The target was DEK, a chromatin-associated protein, here from flowering plants (Mesangiospermae) and possibly represented by a single domain. The binder was an antibody Fv directed at a mostly helical site on it.

Target sequence: MEAEAEAEAARKAEEGIEEKILGALRARVSDFKEQADSITLENVRRTLEKDLGMNAYALDAHKRFIKQSLEQV

Starting Fv: VH: QVQLQQSGAELVKPGASVKISCKASGVTFTDFEMNWVKQRPGKGLEWIGQIDPADGEINYNGKFKGKATLTADKSSSTAYMQLSSLSSEDSAVYFCARDHDNSKYPMLAYWGQGTSVTVSS VL: DIQMTQTTSSLSASLGDRVTISCRASQDIGRYLNWYQQKPDGTVKLLIYYTSILFSGVPSRFSGSGSGTDYSLTISNLEQEDIATYFCQQFKITPLTFGGGTKLEIK

Predicted structure:
């Protein structure tokens, strides 16, 4: 019971942040494509943090998800 | 099998520099960041920083800016850490460590054997 | 920087015991917490990531829990091979930081 509740809470938290990241990324896709030759994954993360109202470096834990999401768009 | 093989122990004088290597095998070197961790005798673990060999991004712990310099050589699948202006506080074991393949979150799944650095006058 | 605190630096227990090791963060780190084991020979292994997920090959007697600022590593049915120092580590924000460690001994 407690272990199952913990696992479900972890999954829901993960889904919530990933949805927020995707939403912010989609809102910026035109901007990032215009900057494609000069933009870095670091720049993307710093921009998305500001858009989402997060502390600087808070999306570094999600670098791989952001990288994968950018490759798909 | 994943292996991080570090260079051997160093005995050096104050003021000198040392460069530690960490060769990765059994993994794709460029898939994940290589991390470096310091452990002084009887002390905890301190994260020094990380380098992403794919894009060259480096993130230093501010306490080690100016002390440590991280580099990576894709052709040899080897990461390096140089420590400069050595003092007795730099005497420690230094680990390289990296994430698990297909990992969604940062974790230090694989560790090198450690490199002992002894700074003595 | 986020400070990680393991108040118990050393802990003795008997074989077969259930042991809980605590870790506290100086601010809310959510589920961005890992646990590591360092054997007496210096070898370091990942045990648990993202607060509660067992790393591959780790015995099921290890479990992790917690949220916010308070986290625990539990070892059920303590075995001789569990003699080690245990570290928590946050990854919410760089620099990555570790707890001071809890040395576990079998009496």
């Amino acid at each position: 019971m407690e272990a199952e509740a913990e696992a479900e809470a972890a999954r829901k938290a993960e889904e919530g942040i990933e949805e927020k990241i995707l939403g912010a990324l989609r809102a910026r896709v035109s901007d990032f494509k215009e900057q494609a030759d000069s933009i870095t994954l670091e720049n993307v993360r710093r921009t998305l943090e500001k858009d989402l109202g997060m502390n600087a470096y808070a999306l570094d834990a999600h670098k791989r998800f952001i990288k994968q999401s950018l490759e798909q768009v | 099998q994943v292996q991080l093989q570090q260079s051997g122990a160093e005995l050096v004088k104050p003021g000198a520099s040392v460069k530690i290597s960490c060769k990765a095998s059994g993994v794709t070197f460029t898939d994940f960041e290589m991390n470096w961790v310091k452990q002084r005798p009887g002390k905890g673990l301190e994260w020094i920083g990380q380098i992403d060999p794919a894009d060259g991004e480096i993130n230093y712990n501010g306490k080690f800016k100016g002390k440590a310099t991280l580099t990576a050589d894709k052709s040899s699948s080897t990461a390096y850490m140089q420590l400069s202006s050595l003092s007795s506080e730099d005497s420690a074991v230094y680990f390289c460590a990296r994430d698990h393949d297909n990992s969604k979150y940062p974790m230090l799944a694989y560790w090198g054997q450690g490199t002992s650095v002894t700074v003595s006058s | 920087d986020i400070q990680m605190t393991q108040t118990t630096s050393s802990l003795s227990a008997s074989l077969g015991d259930r042991v809980t090791i605590s870790c506290r963060a100086s601010q809310d780190i959510g589920r961005y917490l890992n646990w590591y084991q360092q054997k007496p020979d210096g070898t370091v292994k990942l045990l648990i990531y993202y607060t509660s997920i067992l790393f591959s090959g780790v015995p099921s007697r290890f479990s992790g829990s917690g949220s916010g600022t308070d986290y625990s590593l539990t070892i059920s049915n303590l075995e001789q091979e569990d003699i080690a120092t245990y570290f928590c580590q946050q990854f919410k924000i760089t620099p990555l930081t570790f707890g001071g460690g809890t040395k576990l001994e079998i009496k």

Binder residues carry H: or L: for the heavy or light chain, and target residues have no prefix. Numbering runs sequentially along each chain rather than following an antibody scheme. All structures and binding outcomes here were predictions, untested by experiment.

The site offered basic residues (Arg45, Lys63, Arg64), acidic ones (Glu6, Glu14, Glu18) and small nonpolar surfaces (Ala10, Ala61). Initially, heavy-chain carboxylates faced the basic group, H:Lys104 paired with Glu14 and Glu18, and light-chain aromatics lay against the alanines. Each new design was built from, and compared with, the best so far, called the working design.

## Design 1: H:S103T and L:Y32F

H:Ser103 in CDR-H3 grazed Arg64, while L:Tyr32 in CDR-L1 rested on Ala61 and His62 and hydrogen-bonded to the latter. Changing them to threonine and phenylalanine was predicted to weaken binding. The complex could not be modelled reliably. Loss of the tyrosine hydroxyl may have contributed, but the two effects could not be separated.

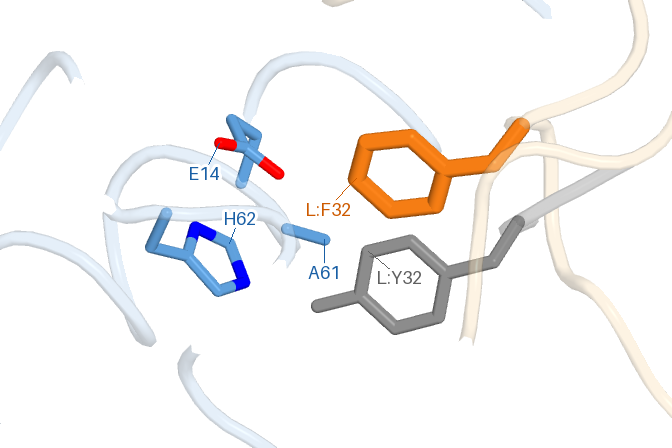
L:Y32F beside Glu14, Ala61 and His62, with the old side chain gray, the new one orange and target residues blue. Each close-up shows one of several predicted models, with close polar atoms joined by dashes; only those that persist from model to model count as bonds in the text.

## Design 2: H:E57Q and L:K92S

H:Glu57 in CDR-H2 formed salt bridges with Arg45 and Lys63 but sat near the like-charged Glu42. L:Lys92 in CDR-L3 brushed Tyr57 and Ala58. The glutamine and serine pair underperformed in silico, and its placement was uncertain. Neutralizing H:Glu57 might have sacrificed more attraction than it relieved repulsion.

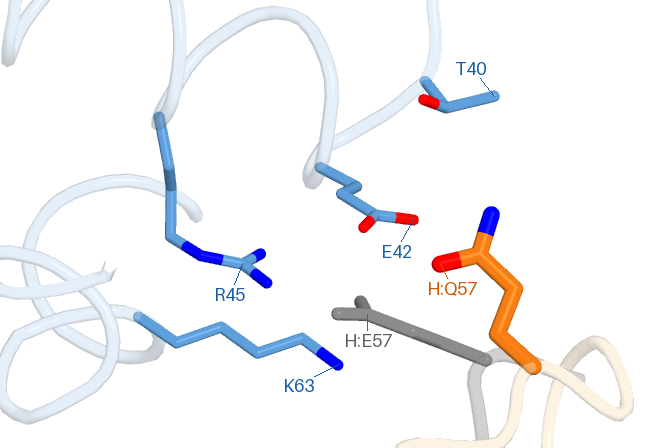
H:E57Q, laid onto the earlier pose, near Thr40, Glu42, Arg45 and Lys63.

## Design 3: H:E57V and H:S103E

Valine replaced the same salt-bridging glutamate, and glutamate replaced H:Ser103 at the edge of Arg64. This combination was computed to be unfavorable, so the starting Fv remained the working design. No dependable pose emerged, though an acid added in CDR-H3 apparently could not make up for one removed from CDR-H2.

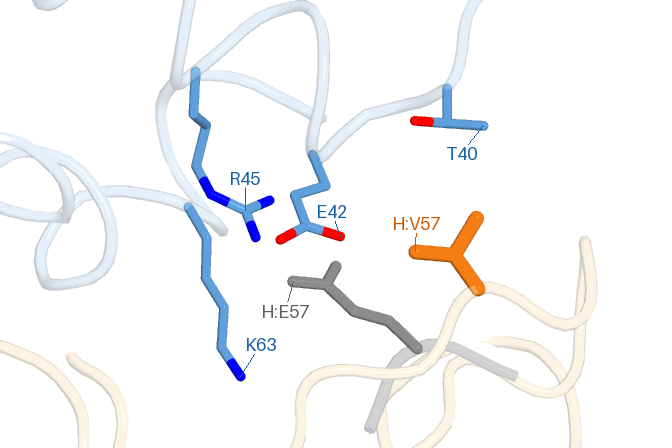
H:E57V with Thr40, Glu42, Arg45 and Lys63.

## Design 4: L:R31Y

L:Arg31 in CDR-L1 paired with Glu6 and leaned on Ala10. Tyrosine here was predicted to strengthen binding and entered the working design. Its ring covered Ala9, Ala10 and Ala13, while L:Tyr50 gained a hydrogen bond to the Ala10 backbone and the backbone of framework L:Gly66 gained one to Glu6. Alanines leave a shallow, nonpolar helix face, which probably suited a flat ring better than a flexible, charged chain.

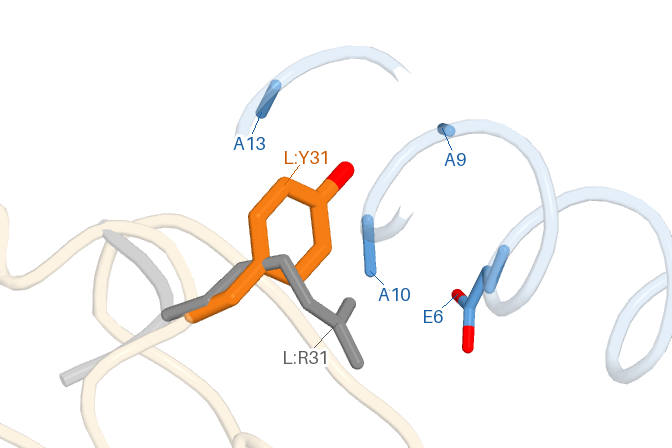
L:R31Y with Glu6, Ala9, Ala10 and Ala13.

## Design 5: H:E33D, H:P106L and L:T94L

H:Glu33 in CDR-H1 bridged Lys63 and Arg64, H:Pro106 in CDR-H3 lay against Ala61, and L:Thr94 in CDR-L3 skimmed Tyr57 and Asp60. The triple mutant outperformed the working design in silico and replaced it.

The shorter H:Asp33 kept both salt bridges, but H:Leu106 only grazed Ala61 and L:Leu94 had no lasting contact. The light chain gained packing on Glu6, Ala10 and Ala13. H:Glu57 no longer sat near Glu42, although H:Asp55 lost its bridge to Lys63. The benefit may have come from an overall shift in fit, and no single mutation could be credited.

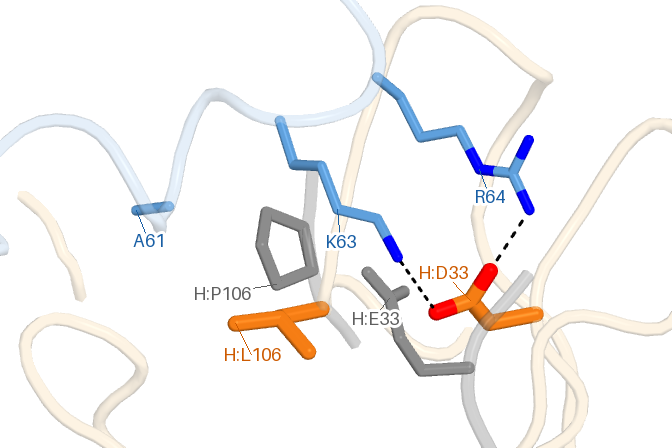
H:E33D and H:P106L with Ala61, Lys63 and Arg64.

## Design 6: H:D101P, H:Y105F and L:S52T

In CDR-H3, H:Asp101 had no stable partner, whereas H:Tyr105 then lay across Asp60, Ala61, Lys63 and Arg64. L:Ser52 in CDR-L2 touched Glu6. Together the mutations were predicted to be highly damaging and were discarded. Without a trustworthy pose, the cause remained unresolved.

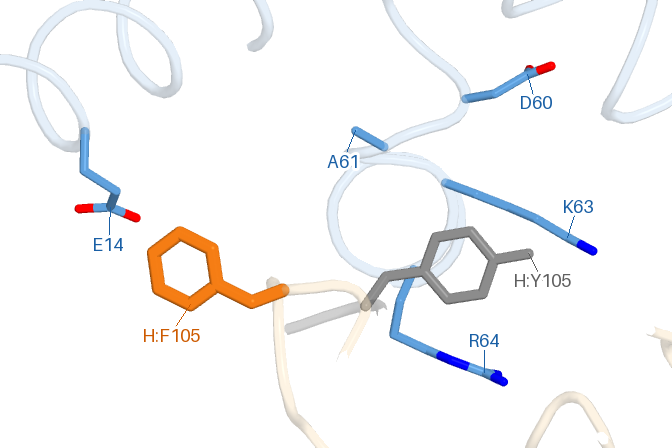
H:Y105F with Glu14, Asp60, Ala61, Lys63 and Arg64.

## Design 7: L:I93T

L:Ile93 in CDR-L3 made no persistent target contact in the working design. Threonine was computed to be strongly unfavorable and left the binding mode uncertain. Contacts did not explain this; perhaps the larger, nonpolar isoleucine supported the loop.

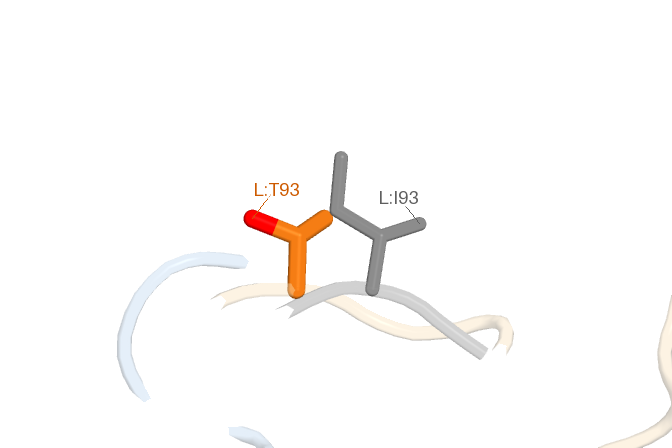
L:I93T, with no target residue close enough to draw.

## Design 8: H:T30Y

H:Thr30 in CDR-H1 lightly touched Arg64. With tyrosine there, predicted binding weakened sharply. The ring found no steady partner, and despite some new contacts elsewhere, both H:Asp33 and H:Asp52 lost their salt bridges to Arg64. The added bulk may have disturbed the acids around that arginine.

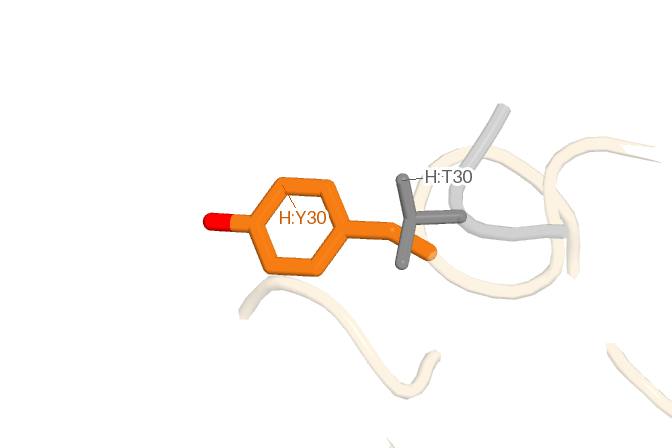
H:T30Y, with no target residue within drawing range.

## Design 9: H:F29S and H:D101P

Neither H:Phe29 in CDR-H1 nor H:Asp101 in CDR-H3 consistently touched the target. Serine and proline together were predicted to be advantageous, and both were kept. They made no steady contact either, but H:Asp31 gained salt bridges to Arg64 and Lys67. It also approached the like-charged Glu71, and some light-chain packing was lost. The pair probably acted indirectly, through loop shape.

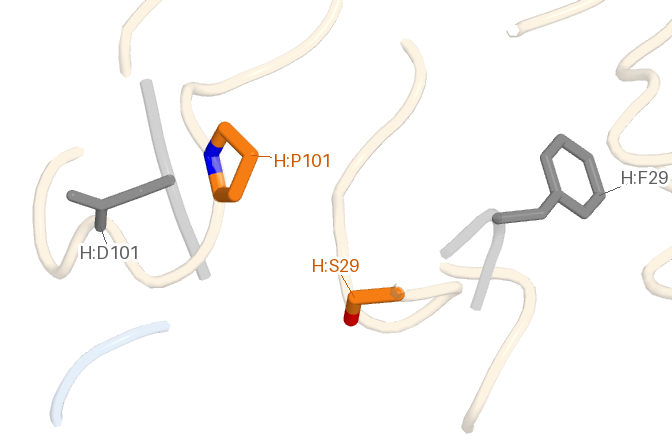
H:D101P and H:F29S, with the old binder laid onto the new pose and no target residue near enough to draw.

## Design 10: H:D99Q

H:Asp99 in CDR-H3 formed a salt bridge with Arg64. Substituting neutral glutamine was predicted to be very harmful. The amide scarcely reached Arg64, and H:Asp31 also lost its bridge to that residue. New bridges from CDR-H2 to Lys63 did not compensate, suggesting that charge pairing at Arg64 mattered more.

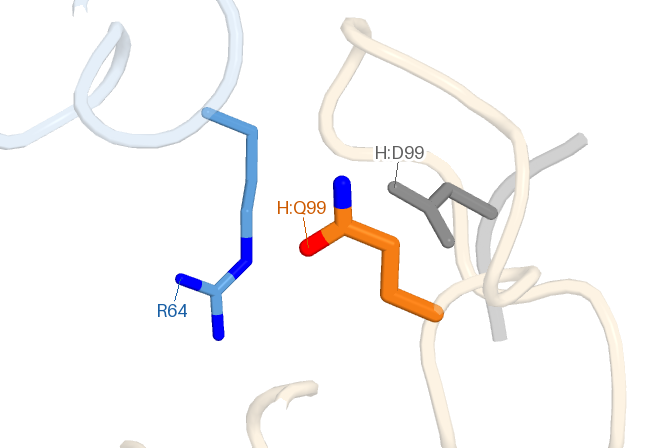
H:D99Q beside Arg64.

## Design 11: L:Y32F

L:Tyr32 still rested on Ala61 and His62, hydrogen-bonding to the histidine, and this time removal of its hydroxyl was the only change. The design underperformed badly in silico. Phenylalanine kept the packing but lost the hydrogen bond, and the salt bridges from H:Lys104 to Glu14 and H:Asp55 to Lys67 disappeared. The hydroxyl likely helped to position the Fv, consistent with design 1.

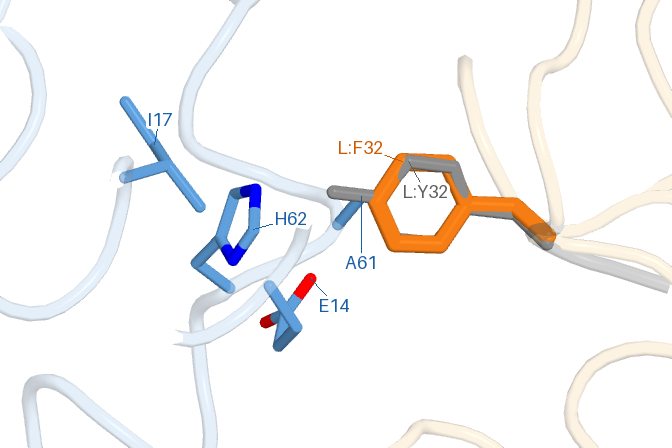
L:Y32F with Glu14, Ile17, Ala61 and His62.

## Design 12: L:F91Y

L:Phe91 in CDR-L3 made only glancing contact with Ala61. Adding a hydroxyl was predicted to be helpful, and this became the working design. The tyrosine settled against Ala61, while new hydrogen bonds joined H:Gln50 to Lys63 and the H:Phe32 backbone to Arg64. A few other contacts lapsed. Since the hydroxyl showed no hydrogen bond to the target, it may have worked by reseating the ring.

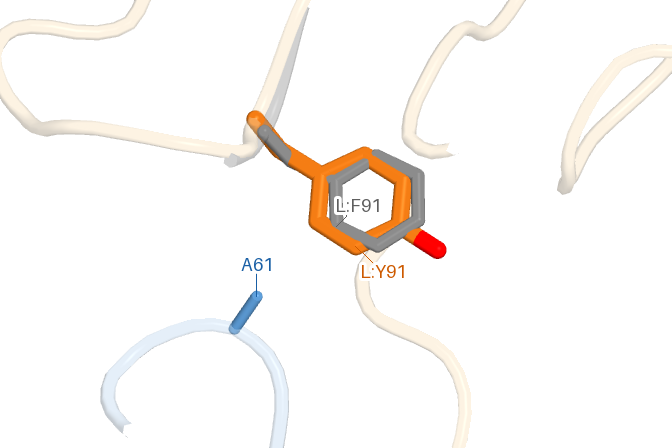
L:F91Y beside Ala61.

## Design 13: H:D52S

H:Asp52 in CDR-H2 bridged Arg64 and Lys67. Serine was predicted to be tolerated, with no clear gain, so aspartate stayed. The serine merely brushed Lys63, while H:Asp55 gained packing on Lys67. Neighboring acids probably made the two lost bridges dispensable.

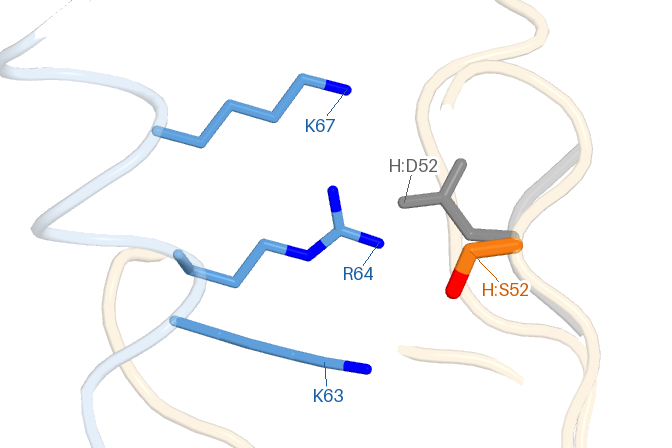
H:D52S with Lys63, Arg64 and Lys67.

## Design 14: H:D31G

H:Asp31 in CDR-H1 also bridged Arg64 and Lys67, and lay against the lysine. Removing its side chain was computed to be unfavorable. Glycine hardly touched Lys67, and H:Asp33 and H:Asp52 lost their bridges to Arg64 too. Both the missing charge and a more flexible backbone could have loosened this cluster.

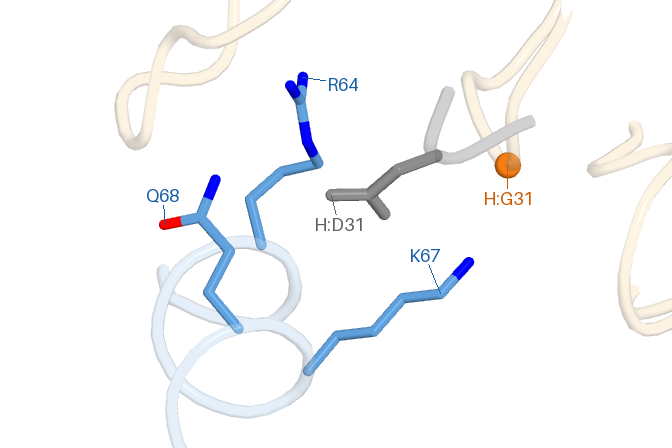
H:D31G with Arg64, Lys67 and Gln68.

## Design 15: H:D52N and H:E57D

In CDR-H2, H:Asp52 paired with Arg64 and Lys67, and H:Glu57 paired with Arg45 near Glu42. Asparagine and aspartate in their places were predicted to weaken binding greatly. H:Asn52 only grazed Lys67, H:Asp57 bridged Arg45 and Lys63, and backbone hydrogen bonds to Arg64 and Gln68 were lost. Because serine had been tolerated at H:52, lost charge alone seemed an insufficient cause. The shorter acid at H:57, or the combination, may have pulled the loops out of position.

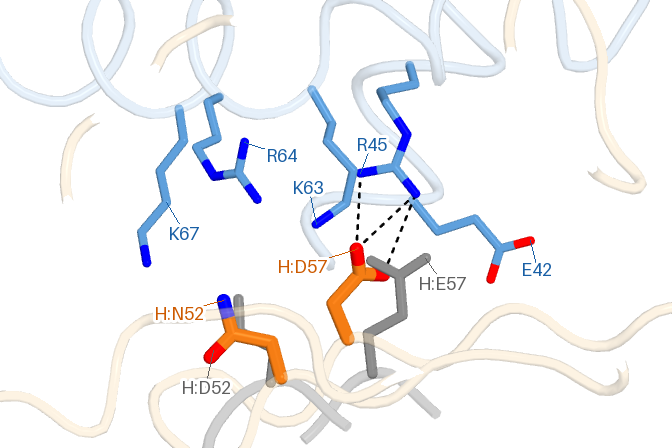
H:E57D and H:D52N with Glu42, Arg45, Lys63, Arg64 and Lys67.

## Design 16: H:D52E

This mutation lengthened H:Asp52, the partner of Arg64 and Lys67, by one methylene. It was predicted to be harmless but no real improvement, and was not adopted. Glutamate kept both bridges and added Lys63, while the H:Ser103 backbone lost its hydrogen bond to Gln68. The gain and loss may have cancelled.

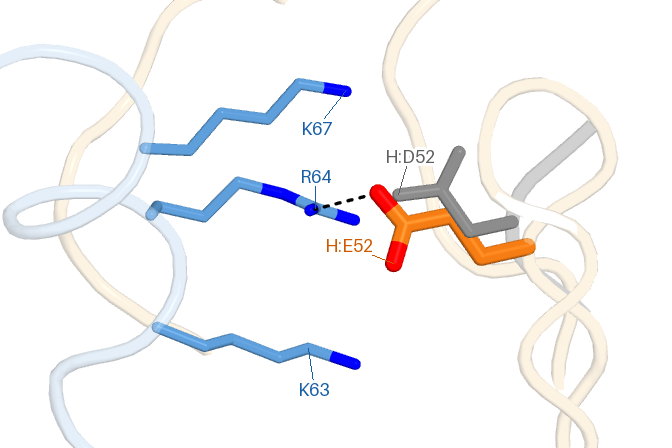
H:D52E with Lys63, Arg64 and Lys67.

## The resulting Fv

Design 12 was the overall best and far outperformed the starting Fv in silico, with a confidently modelled interface. It carried H:F29S, H:E33D, H:D101P, H:P106L, L:R31Y, L:F91Y and L:T94L.

Final Fv: VH: QVQLQQSGAELVKPGASVKISCKASGVTSTDFDMNWVKQRPGKGLEWIGQIDPADGEINYNGKFKGKATLTADKSSSTAYMQLSSLSSEDSAVYFCARDHPNSKYLMLAYWGQGTSVTVSS VL: DIQMTQTTSSLSASLGDRVTISCRASQDIGYYLNWYQQKPDGTVKLLIYYTSILFSGVPSRFSGSGSGTDYSLTISNLEQEDIATYFCQQYKILPLTFGGGTKLEIK

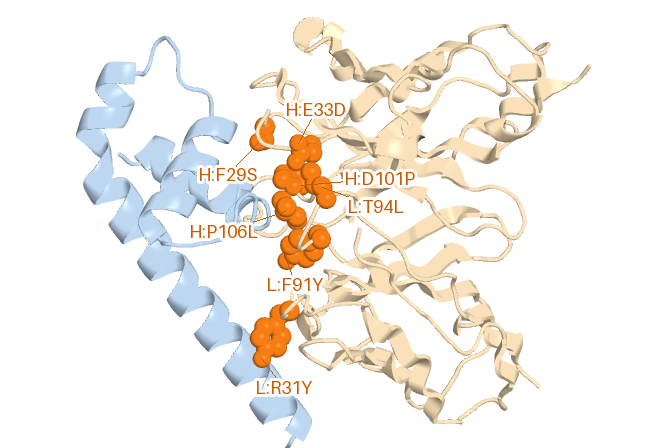
The whole final complex, with the target pale blue, the binder pale orange and side chains that differ from the start as orange spheres.

## What the predictions favored

The predictions favored heavy-chain acids around the target's basic patch, above all Arg64. Single mutations supported aspartate at H:99 and H:31, and H:Asp33 and H:Asp55 supplied further bridges to the patch. H:52 accepted serine or glutamate. Glutamate at H:57, facing Arg45, seemed worth keeping, although every replacement came with a second mutation. On the acidic side, H:Lys104 met Glu14 and Glu18, and H:Tyr105 hydrogen-bonded to Glu14.

In the light chain, the models preferred tyrosines: L:31 over the alanine-rich helix face, L:32 hydrogen-bonding to His62, and L:91 against Ala61. They disfavored removing the charge at H:99 or H:31, or the hydroxyl at L:32. They also penalized a bulky ring at H:30 and threonine at L:93, so a position with little target contact was not necessarily free to change.